User: The target is YmgD protein from Roseobacteraceae.

Target sequence: MHNIIKIAAVAAVALTASSASAQMDAEMSRILDAAMPYMHHSCESVLANYGEDENQVAEIVRLMVAVSLFNREYNIEAMFPDETERATLKDKFTAALEEKCEADPNTLLAGAVDAAVEDAVH

Starting minibinder: MADIYKALDGLSVEERKEAVVYIFRELFREPRRRRGRGGEEAEEEFRSIMDFYESLDADDDDELREALRRLRRAFRRRRGDDDDDRRAA

Predicted starting complex, target first:
């Protein structure tokens, strides 16, 4: 019995047994992996390091929003079924994030994002 | 959760790097189905989150970029890195 054969059999079973769940887990893992290099930054330091690339900083914030929502297990469409409500949610989140980061530039950006999500949904 | 973020605020950048990688990997190690609740509920939640994530990147009305731009300008002014503001004053 070779370890190569055992490894191949395990990989094949994993791929066939959980493909739908594996897709969601793979996407969540991709989001977390993409966010991870930035999760240590404060509001001020992310803008100091990456602020010249507005698209990159916006993407960093969006990744942190996704992490916050996944961790909280929020179903945004169920909570805000009307598109107007979801547009208002975006505005409230953005205003709350700006307020929190301006009040304490040294706060962890991921924490400010998470708190802004909470403020926006309540 | 908010306690985790506050605990990290007191650390240096390098300490945060190590702590963040460890903590968030541990928080998201398990599949989101903690009760074994079906893929339908988890899938609806996942889609709703990804739709919202994508909506924050709307091209014509990107209030997020504007807010970040304002923050960057304010932070540069506080640190004195904005030469244009200094010359204008």
């Amino acid at each position: 019995m070779h370890n190569i054969i055992k490894i191949a059999a395990v990989a094949a079973v994993a791929l066939t047994a959980s493909s739908a769940s594996a897709q969601m887990d793979a996407e969540m893992s991709r989001i977390l992996d993409a966010a991870m290099p930035y999760m240590h930054h404060s509001c001020e330091s992310v803008l100091a390091n990456y602020g010249e690339d507005e698209n990159q900083v916006a993407e960093i914030v969006r990744l942190m929003v996704a992490v916050s929502l996944f961790n909280r297990e929020y179903n945004i469409e169920a909570m805000f079924p009307d598109e107007t409500e979801r547009a208002t949610l975006k505005d409230k989140f953005t205003a709350a994030l700006e307020e929190k980061c301006e009040a304490d530039p040294n706060t962890l950006l991921a924490g400010a994002v998470d708190a802004a999500v909470e403020d926006a949904v309540h | 959760m908010a306690d985790i973020y506050k605990a990290l605020d007191g650390l240096s950048v390098e300490e945060r790097k190590e702590a963040v990688v460890y903590i968030f990997r541990e928080l998201f190690r398990e599949p989101r189905r903690r009760r074994g609740r079906g893929g339908e509920e988890a899938e609806e939640e996942f889609r709703s989150i990804m739709d919202f994530y994508e909506s924050l990147d709307a091209d014509d009305d990107d209030e997020l970029r504007e807010a970040l731009r304002r923050l960057r300008r304010a932070f540069r002014r506080r640190r004195g890195d904005d030469d244009d503001d200094r010359r204008a004053a």

Advisor: All structures and outcomes here are computed predictions; none comes from an experiment.

User: The binder's Arg35 has no steady contact with the target. Would you expect R35I to help it engage?

Advisor: Yes, it should help, and this mutant becomes the incumbent. Ile35 packs against the target's Asp25, Met28, Ser29 and Phe70. A compact hydrophobic side chain probably settles against the methionine and aromatic ring better than a flexible, charged one.

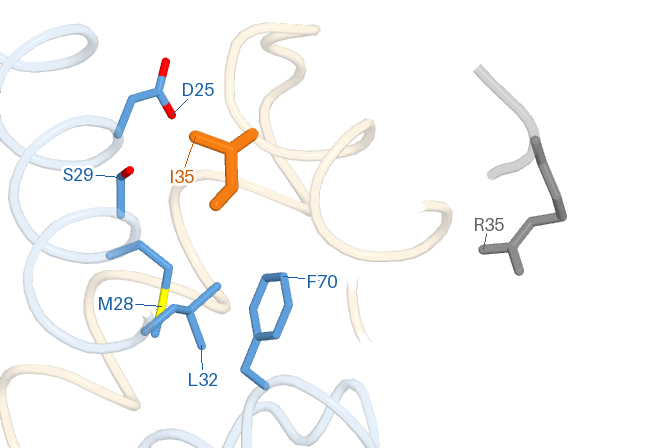
R35I near Asp25, Met28 and Phe70, with the old binder overlaid on the new pose (old side chain gray, new orange, target residues blue). The close-ups each come from a single predicted structure, whose polar contacts are dashed; only those that persist from model to model count as bonds in the text.

User: In the binder, Leu8 touches the target's Leu108, Phe46 touches Met24, Met28 and Phe70, Arg69 pairs with Glu54, and Leu71 lies against Glu98, Cys101 and Glu102. Do L8S, F46L, R69Q and L71Q improve predicted binding?

Advisor: No, predicted binding is far worse. Leu46 keeps the same partners, but Ser8 loses Leu108, Gln69 trades a salt bridge for a hydrogen bond, and Gln71 hydrogen-bonds to the glutamates while leaving Cys101. The new polar contacts may not repay the lost packing and charge pairing.

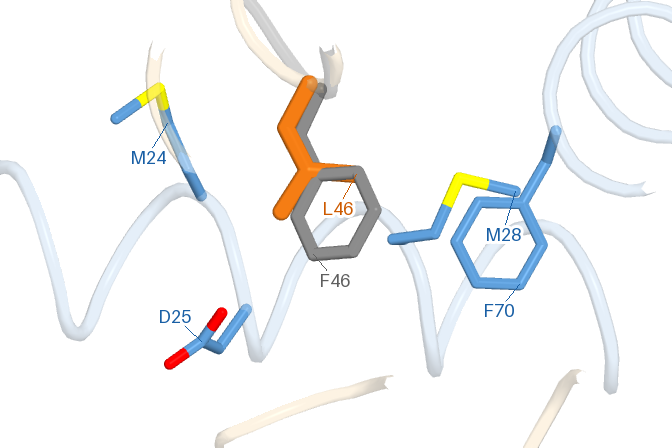
F46L beside the target's Met24, Met28 and Phe70.

User: The binder's Arg34 and Asp57 form salt bridges with the target's Glu73 and Arg62, Arg47 grazes Met24, and Arg65 hydrogen-bonds to Asn55. Does the R34W, R47D, D57S, R65Q mutant lose predicted affinity?

Advisor: Yes, a great deal, and no reliable bound structure emerges. Removing complementary charges is a plausible cause, but no edit can be singled out.

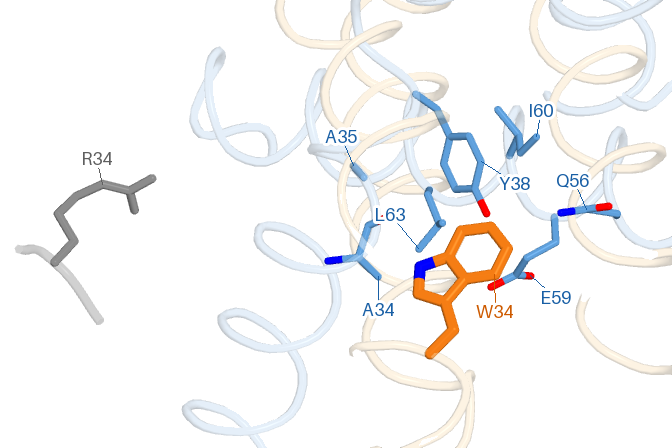
R34W overlaid on the earlier design's pose, with the target's Tyr38, Gln56, Glu59 and Leu63.

User: The binder's Tyr53 rests on the target's Ile31, Arg62 and Leu63 and hydrogen-bonds to Glu59. Would you expect Y53A to help?

Advisor: No, it should hinder engagement. Ala53 reaches only Arg62. Tyrosine likely suits this spot because its ring covers hydrophobic surface while its hydroxyl reaches an acid.

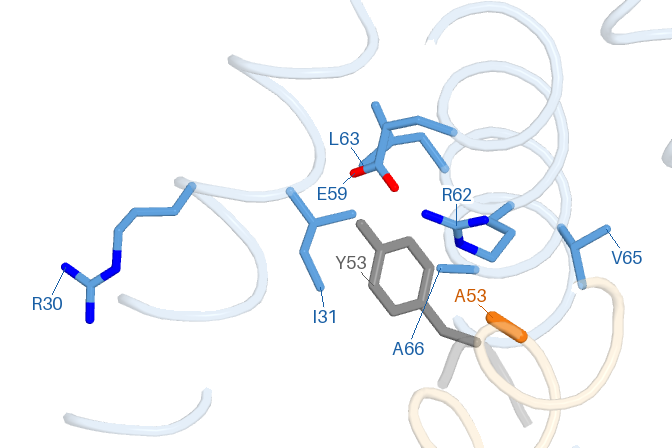
Y53A among the target's Ile31, Glu59, Arg62 and Leu63.

User: The binder's Lys17 touches the target's His40, Gly36's backbone hydrogen-bonds to Asp25, Met50 meets Glu27, Met28 and Ile31, and Glu63 sits near the like-charged Asp91. Do K17R, G36P, M50I and E63V make it stick better in the predictions?

Advisor: No, modelled binding is much worse, with no dependable placement on the target. Proline could disrupt the binder's second helix, though the other edits may contribute.

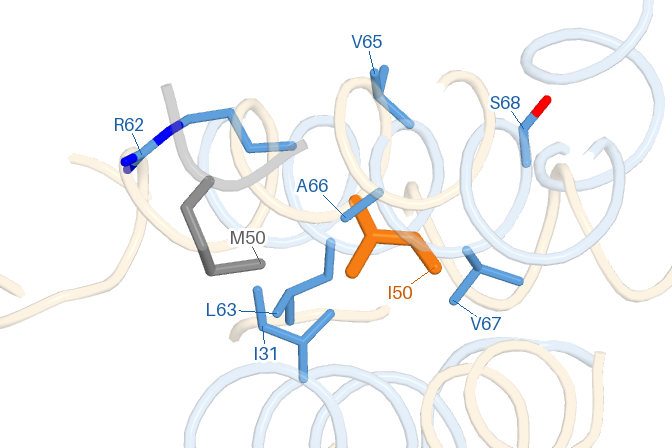
M50I overlaid on the earlier design's pose, with the target's Ile31, Leu63 and Ala66.

User: The binder's Asp9 hydrogen-bonds to the target's Thr107 and Leu108's backbone, while Leu64 packs against Ala58 and Val61. Does the D9R, L64V mutant lose predicted affinity?

Advisor: Yes, the predicted loss is large. Arg9 exchanges those hydrogen bonds for a salt bridge to Asp104, and Val64 only brushes Val61 and Thr94. Valine may be too short for this patch, but this mutant cannot separate the edits.

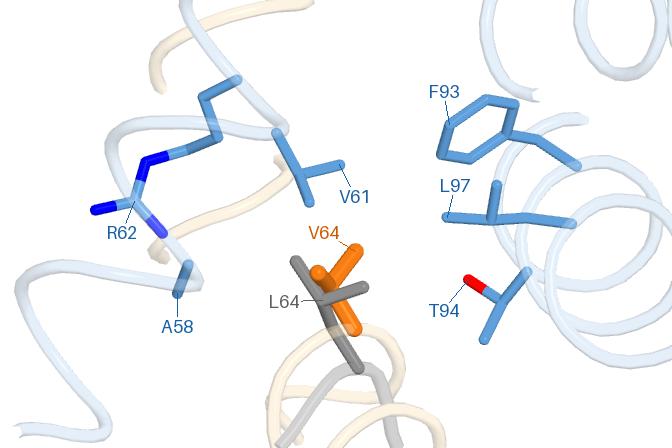
L64V near the target's Ala58, Val61 and Thr94.

User: The incumbent's Ile35 contacts the target's Asp25, Met28, Ser29 and Phe70. Would you expect I35F to help?

Advisor: No, it should weaken engagement. Phe35 keeps Met28 and Phe70 and reaches Met24, but leaves Asp25 and Ser29, while the binder's Phe46 loses the target's Phe70. The ring may crowd its neighbors, so shape seems to matter alongside hydrophobicity.

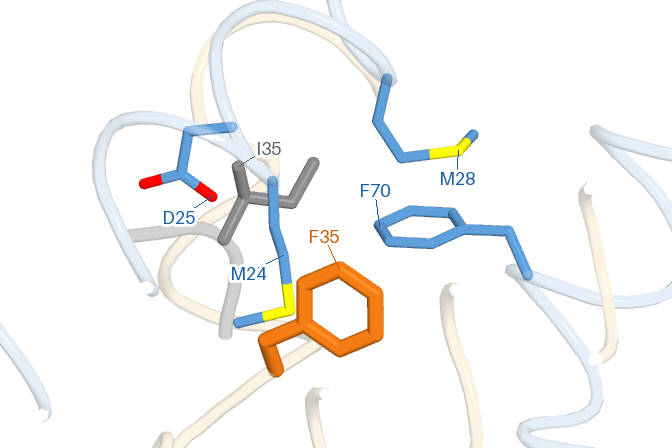
I35F near the target's Met24, Met28 and Phe70, with the old binder overlaid on the new pose.

User: The binder's Pro31 touches the target's Phe70, and Glu43 hydrogen-bonds to Ser21. Do P31V and E43L improve predicted binding?

Advisor: No, it stays roughly where it was, so the incumbent stands. Val31 touches Phe70 and Asn71, and Leu43 lies against Ala20 and Met24. The added packing may just offset the lost hydrogen bond.

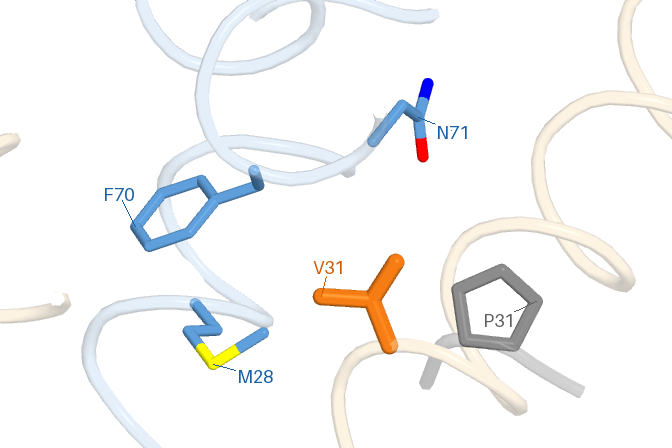
P31V beside the target's Met28, Phe70 and Asn71.

User: The binder's Glu45 lies against the target's Glu73. Does the E45L mutant lose predicted affinity?

Advisor: No, predicted affinity is preserved, and the incumbent is unchanged. Leu45 spreads across Glu73, Tyr74 and Asn75, yet the binder's Arg16 and Arg32 lose hydrogen bonds, which may cancel any benefit.

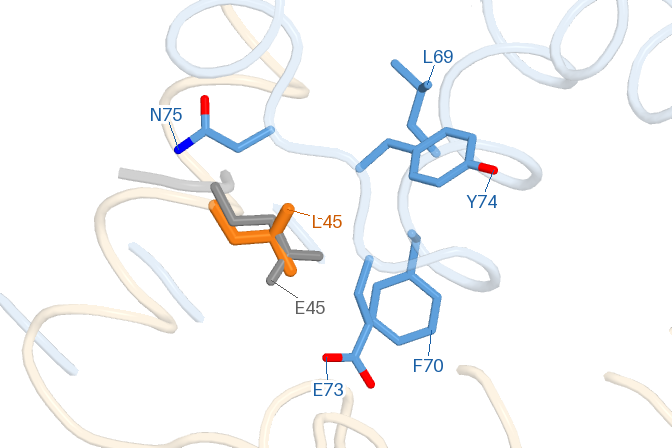
E45L beside the target's Glu73, Tyr74 and Asn75.

User: The binder's Phe28 touches the target's Val67 and Asn71, and Phe75 nestles among Cys43, Glu44, Leu47, Cys101 and Pro105. Arg32 pairs with Asp33, and Arg79 with Glu44. Would you expect F28L, R32F, F75Y and R79Y to help?

Advisor: No, they should hinder engagement severely, and no trustworthy complex is predicted. Losing salt bridges while altering aromatic packing could explain it, though the individual effects are unknown.

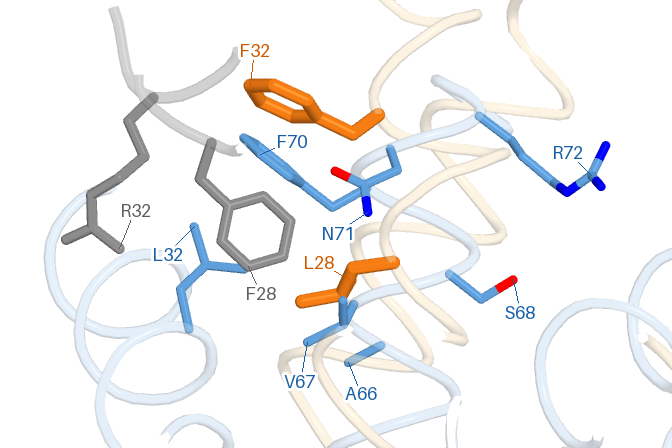
R32F and F28L overlaid on the earlier design's pose, with the target's Leu32, Val67, Phe70 and Asn71.

User: The binder's Leu68 sits on the target's Val57, Ala58 and Val61. Does L68F make it stick better in the predictions?

Advisor: No, modelled binding is about the same, so leucine stays. Phe68 keeps both valines and trades Ala58 for Leu47 and Leu97. This hydrophobic patch apparently accommodates a ring without rewarding it.

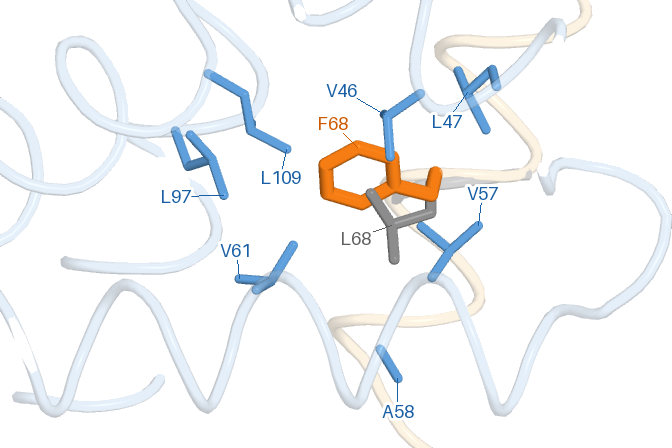
L68F among the target's Leu47, Val57, Val61 and Leu97.

User: The binder's Phe28 meets the target's Val67 and Asn71, and Leu64 meets Ala58 and Val61. Does the F28Y, L64G mutant lose predicted affinity?

Advisor: Yes, the computed drop is steep. Tyr28 keeps its partners and adds Leu32, whereas Gly64 has no lasting contact. Glycine removes packing and tends to destabilize helices, making it the likelier cause, though the tyrosine is not tested alone.

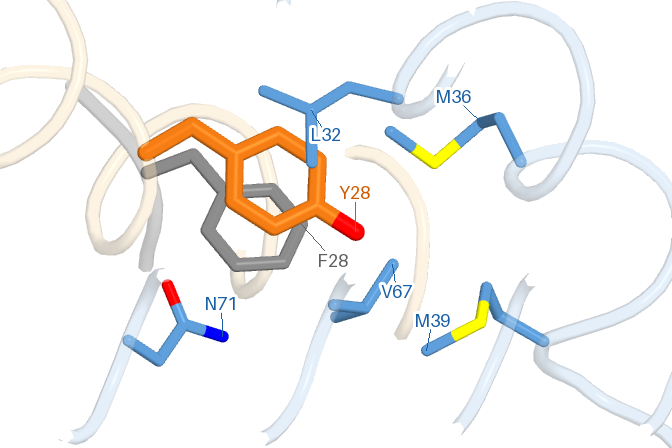
F28Y near the target's Leu32, Val67 and Asn71.

User: The binder's Arg34 and Asp57 pair with the target's Glu73 and Arg62, Ile35 packs around Met28 and Phe70, and Phe75 around Leu47 and Cys101. Would you expect R34I, I35L, D57Q and F75S to help?

Advisor: No, engagement should suffer greatly, and the binder's position becomes uncertain. Serine cannot cover the surface that phenylalanine does, and the salt-bridging charges are gone too, so several causes are possible.

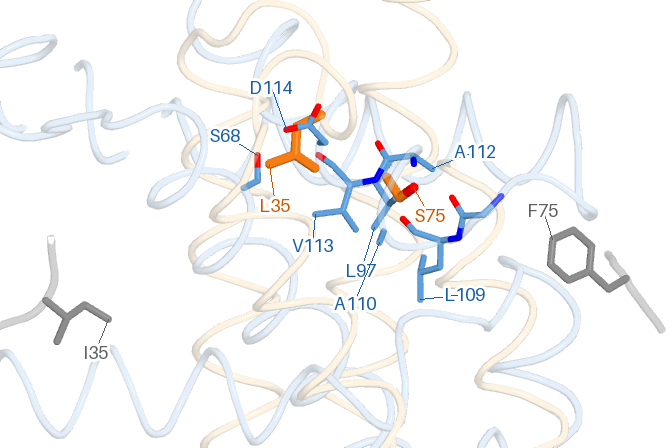
F75S and I35L overlaid on the earlier design's pose, with the target's Ser68, Leu97, Leu108 and Leu109.

User: The binder's Val13 grazes the target's His40, Ser42 and Ser45, and Glu54 grazes Arg62. Phe24 rests on Met36 and Met39, and Phe52 on Val65, Leu69, Leu89 and Lys90. Do V13I, F24M, F52P and E54Q improve predicted binding?

Advisor: No, it becomes far worse. Ile13 stays marginal, Met24 keeps both target methionines, and Gln54 has no stable partner. Pro52 merely skims Ile76, so an emptied hydrophobic site and a strained helix are the leading suspects.

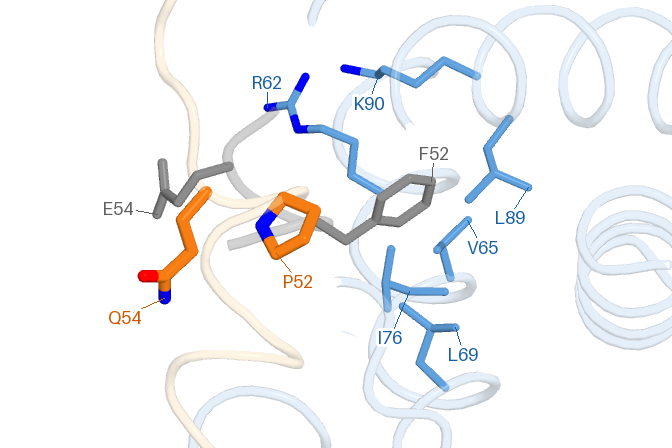
F52P and E54Q near the target's Arg62, Val65, Leu69 and Leu89.

User: The binder's Val13 makes only glancing contact around the target's His40. Does the V13S mutant lose predicted affinity?

Advisor: No, predicted affinity holds about level, and the incumbent remains. Ser13 makes no steady contact, suggesting that this position contributes little.

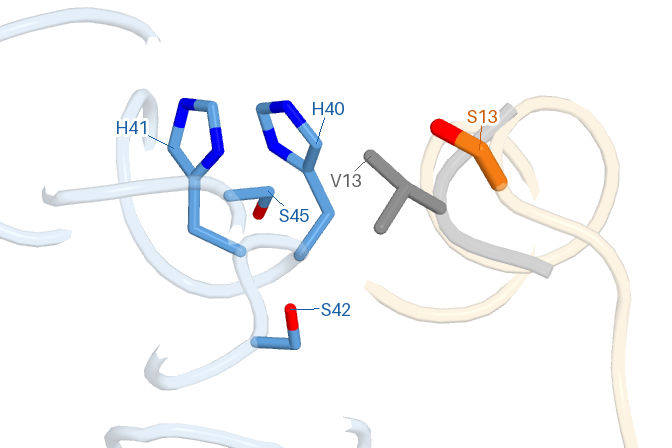
V13S near the target's His40, Ser42 and Ser45.

User: The binder's Asp9 hydrogen-bonds to the target's Thr107 and Leu108, Glu45 touches Glu73, Glu63 is near Asp91, and Ala88 has no steady partner. Would you expect D9R, E45L, E63P and A88D to help?

Advisor: Yes, they should, and all are carried into the new incumbent. Arg9 pairs with Asp104 and touches Asn106, Leu45 covers Glu73, Tyr74 and Asn75, Pro63 only grazes Asp91 and Thr94, and Asp88 stays free. Removing acids from beside an acidic surface may be the benefit, although E45L alone is neutral and no edit can claim the credit. Arg9's presence here also points toward L64V in the earlier paired loss.

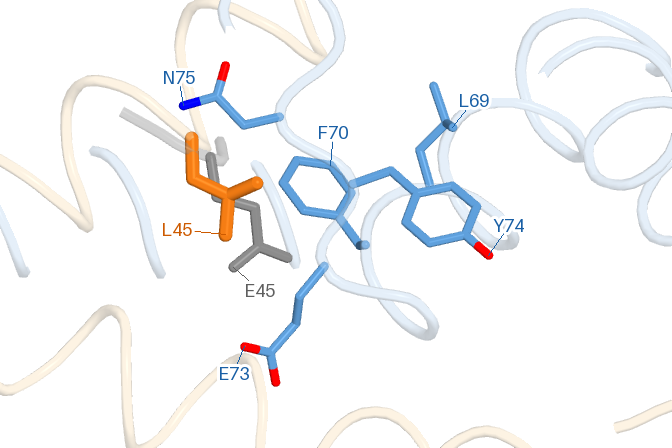
E45L with the target's Glu73, Tyr74 and Asn75.

User: In this incumbent, Tyr53 hydrogen-bonds to the target's Glu59 and packs against Arg62 and Leu63, while Leu64 touches Val61. Do Y53A and L64V improve predicted binding?

Advisor: No, they make it much worse. Ala53 retains only Arg62, and Val64 shifts from Val61 to Thr94. Y53A alone costs less on the previous incumbent, which suggests that shortening Leu64 adds harm.

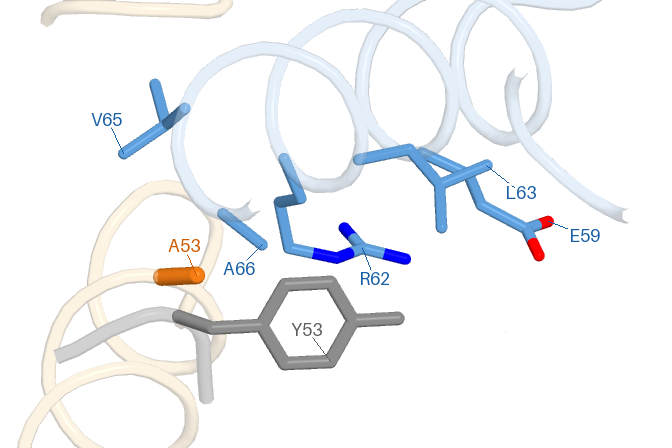
Y53A near the target's Glu59, Arg62 and Leu63.

User: The binder's Gly36 now makes a backbone hydrogen bond to the target's Ser21, and Ala42 brushes Met24. Does the G36R, A42G mutant lose predicted affinity?

Advisor: No, it gains predicted affinity and becomes the incumbent. Arg36 packs against Asp25 and forms a salt bridge with it, while Gly42 has no steady contact. The charge pair is the likelier explanation, though neither edit is tested alone.

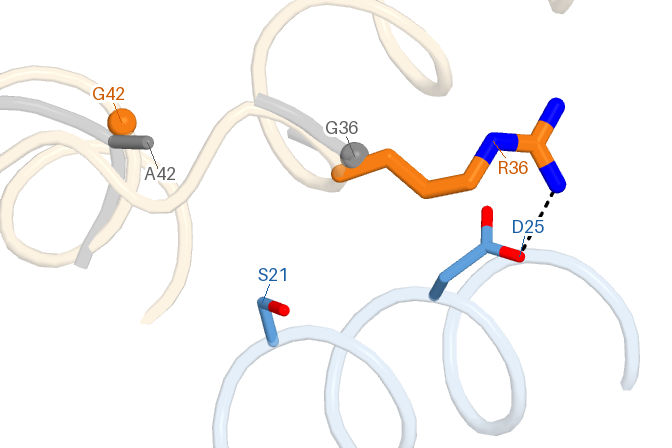
G36R and A42G with the target's Ser21 and Asp25.

User: Which design is best overall, and what does this target want?

Advisor: That incumbent is best, carrying D9R, R35I, G36R, A42G, E45L, E63P and A88D. Its predicted binding is far better than the starting design's, and its interface is modelled with confidence.

Final sequence: MADIYKALRGLSVEERKEAVVYIFRELFREPRRRIRRGGEEGEELFRSIMDFYESLDADDDDPLREALRRLRRAFRRRRGDDDDDRRDA

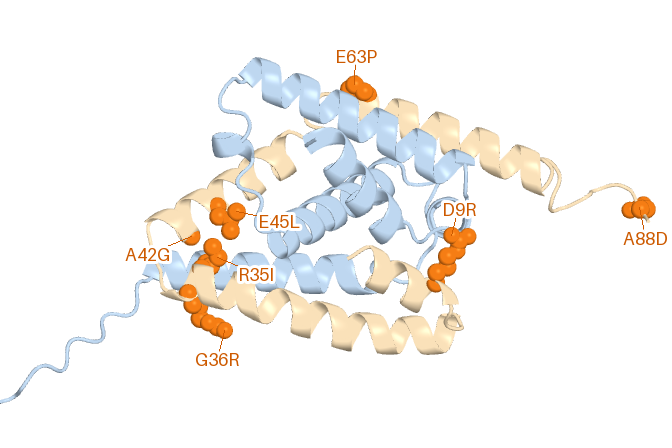
The whole final complex, with the target pale blue, the binder pale orange and side chains that differ from the start as orange spheres.

The predictions favor well-fitted hydrophobic side chains on the target's helices. Single edits support isoleucine at binder position 35, against the target's Met28, and tyrosine at 53, spanning Glu59, Arg62 and Leu63. Combined edits suggest keeping the binder's Leu64 on Val61, Phe52 near Val65 and Leu69, and Phe75 near Leu47 and Cys101. Binder position 68 accepts leucine or phenylalanine, and 13 tolerates serine.

Around that packing, the predictions favor positive charges facing the target's acids: the binder's Arg9 by Asp104, Arg32 and Arg36 by Asp25, Arg34 by Glu73, and Arg69 by Glu54, though none is tested alone. They argue against arginine or phenylalanine at 35 and alanine at 53 and, less directly, against shrinking Leu64, removing several salt bridges together, or putting proline at 36 or 52.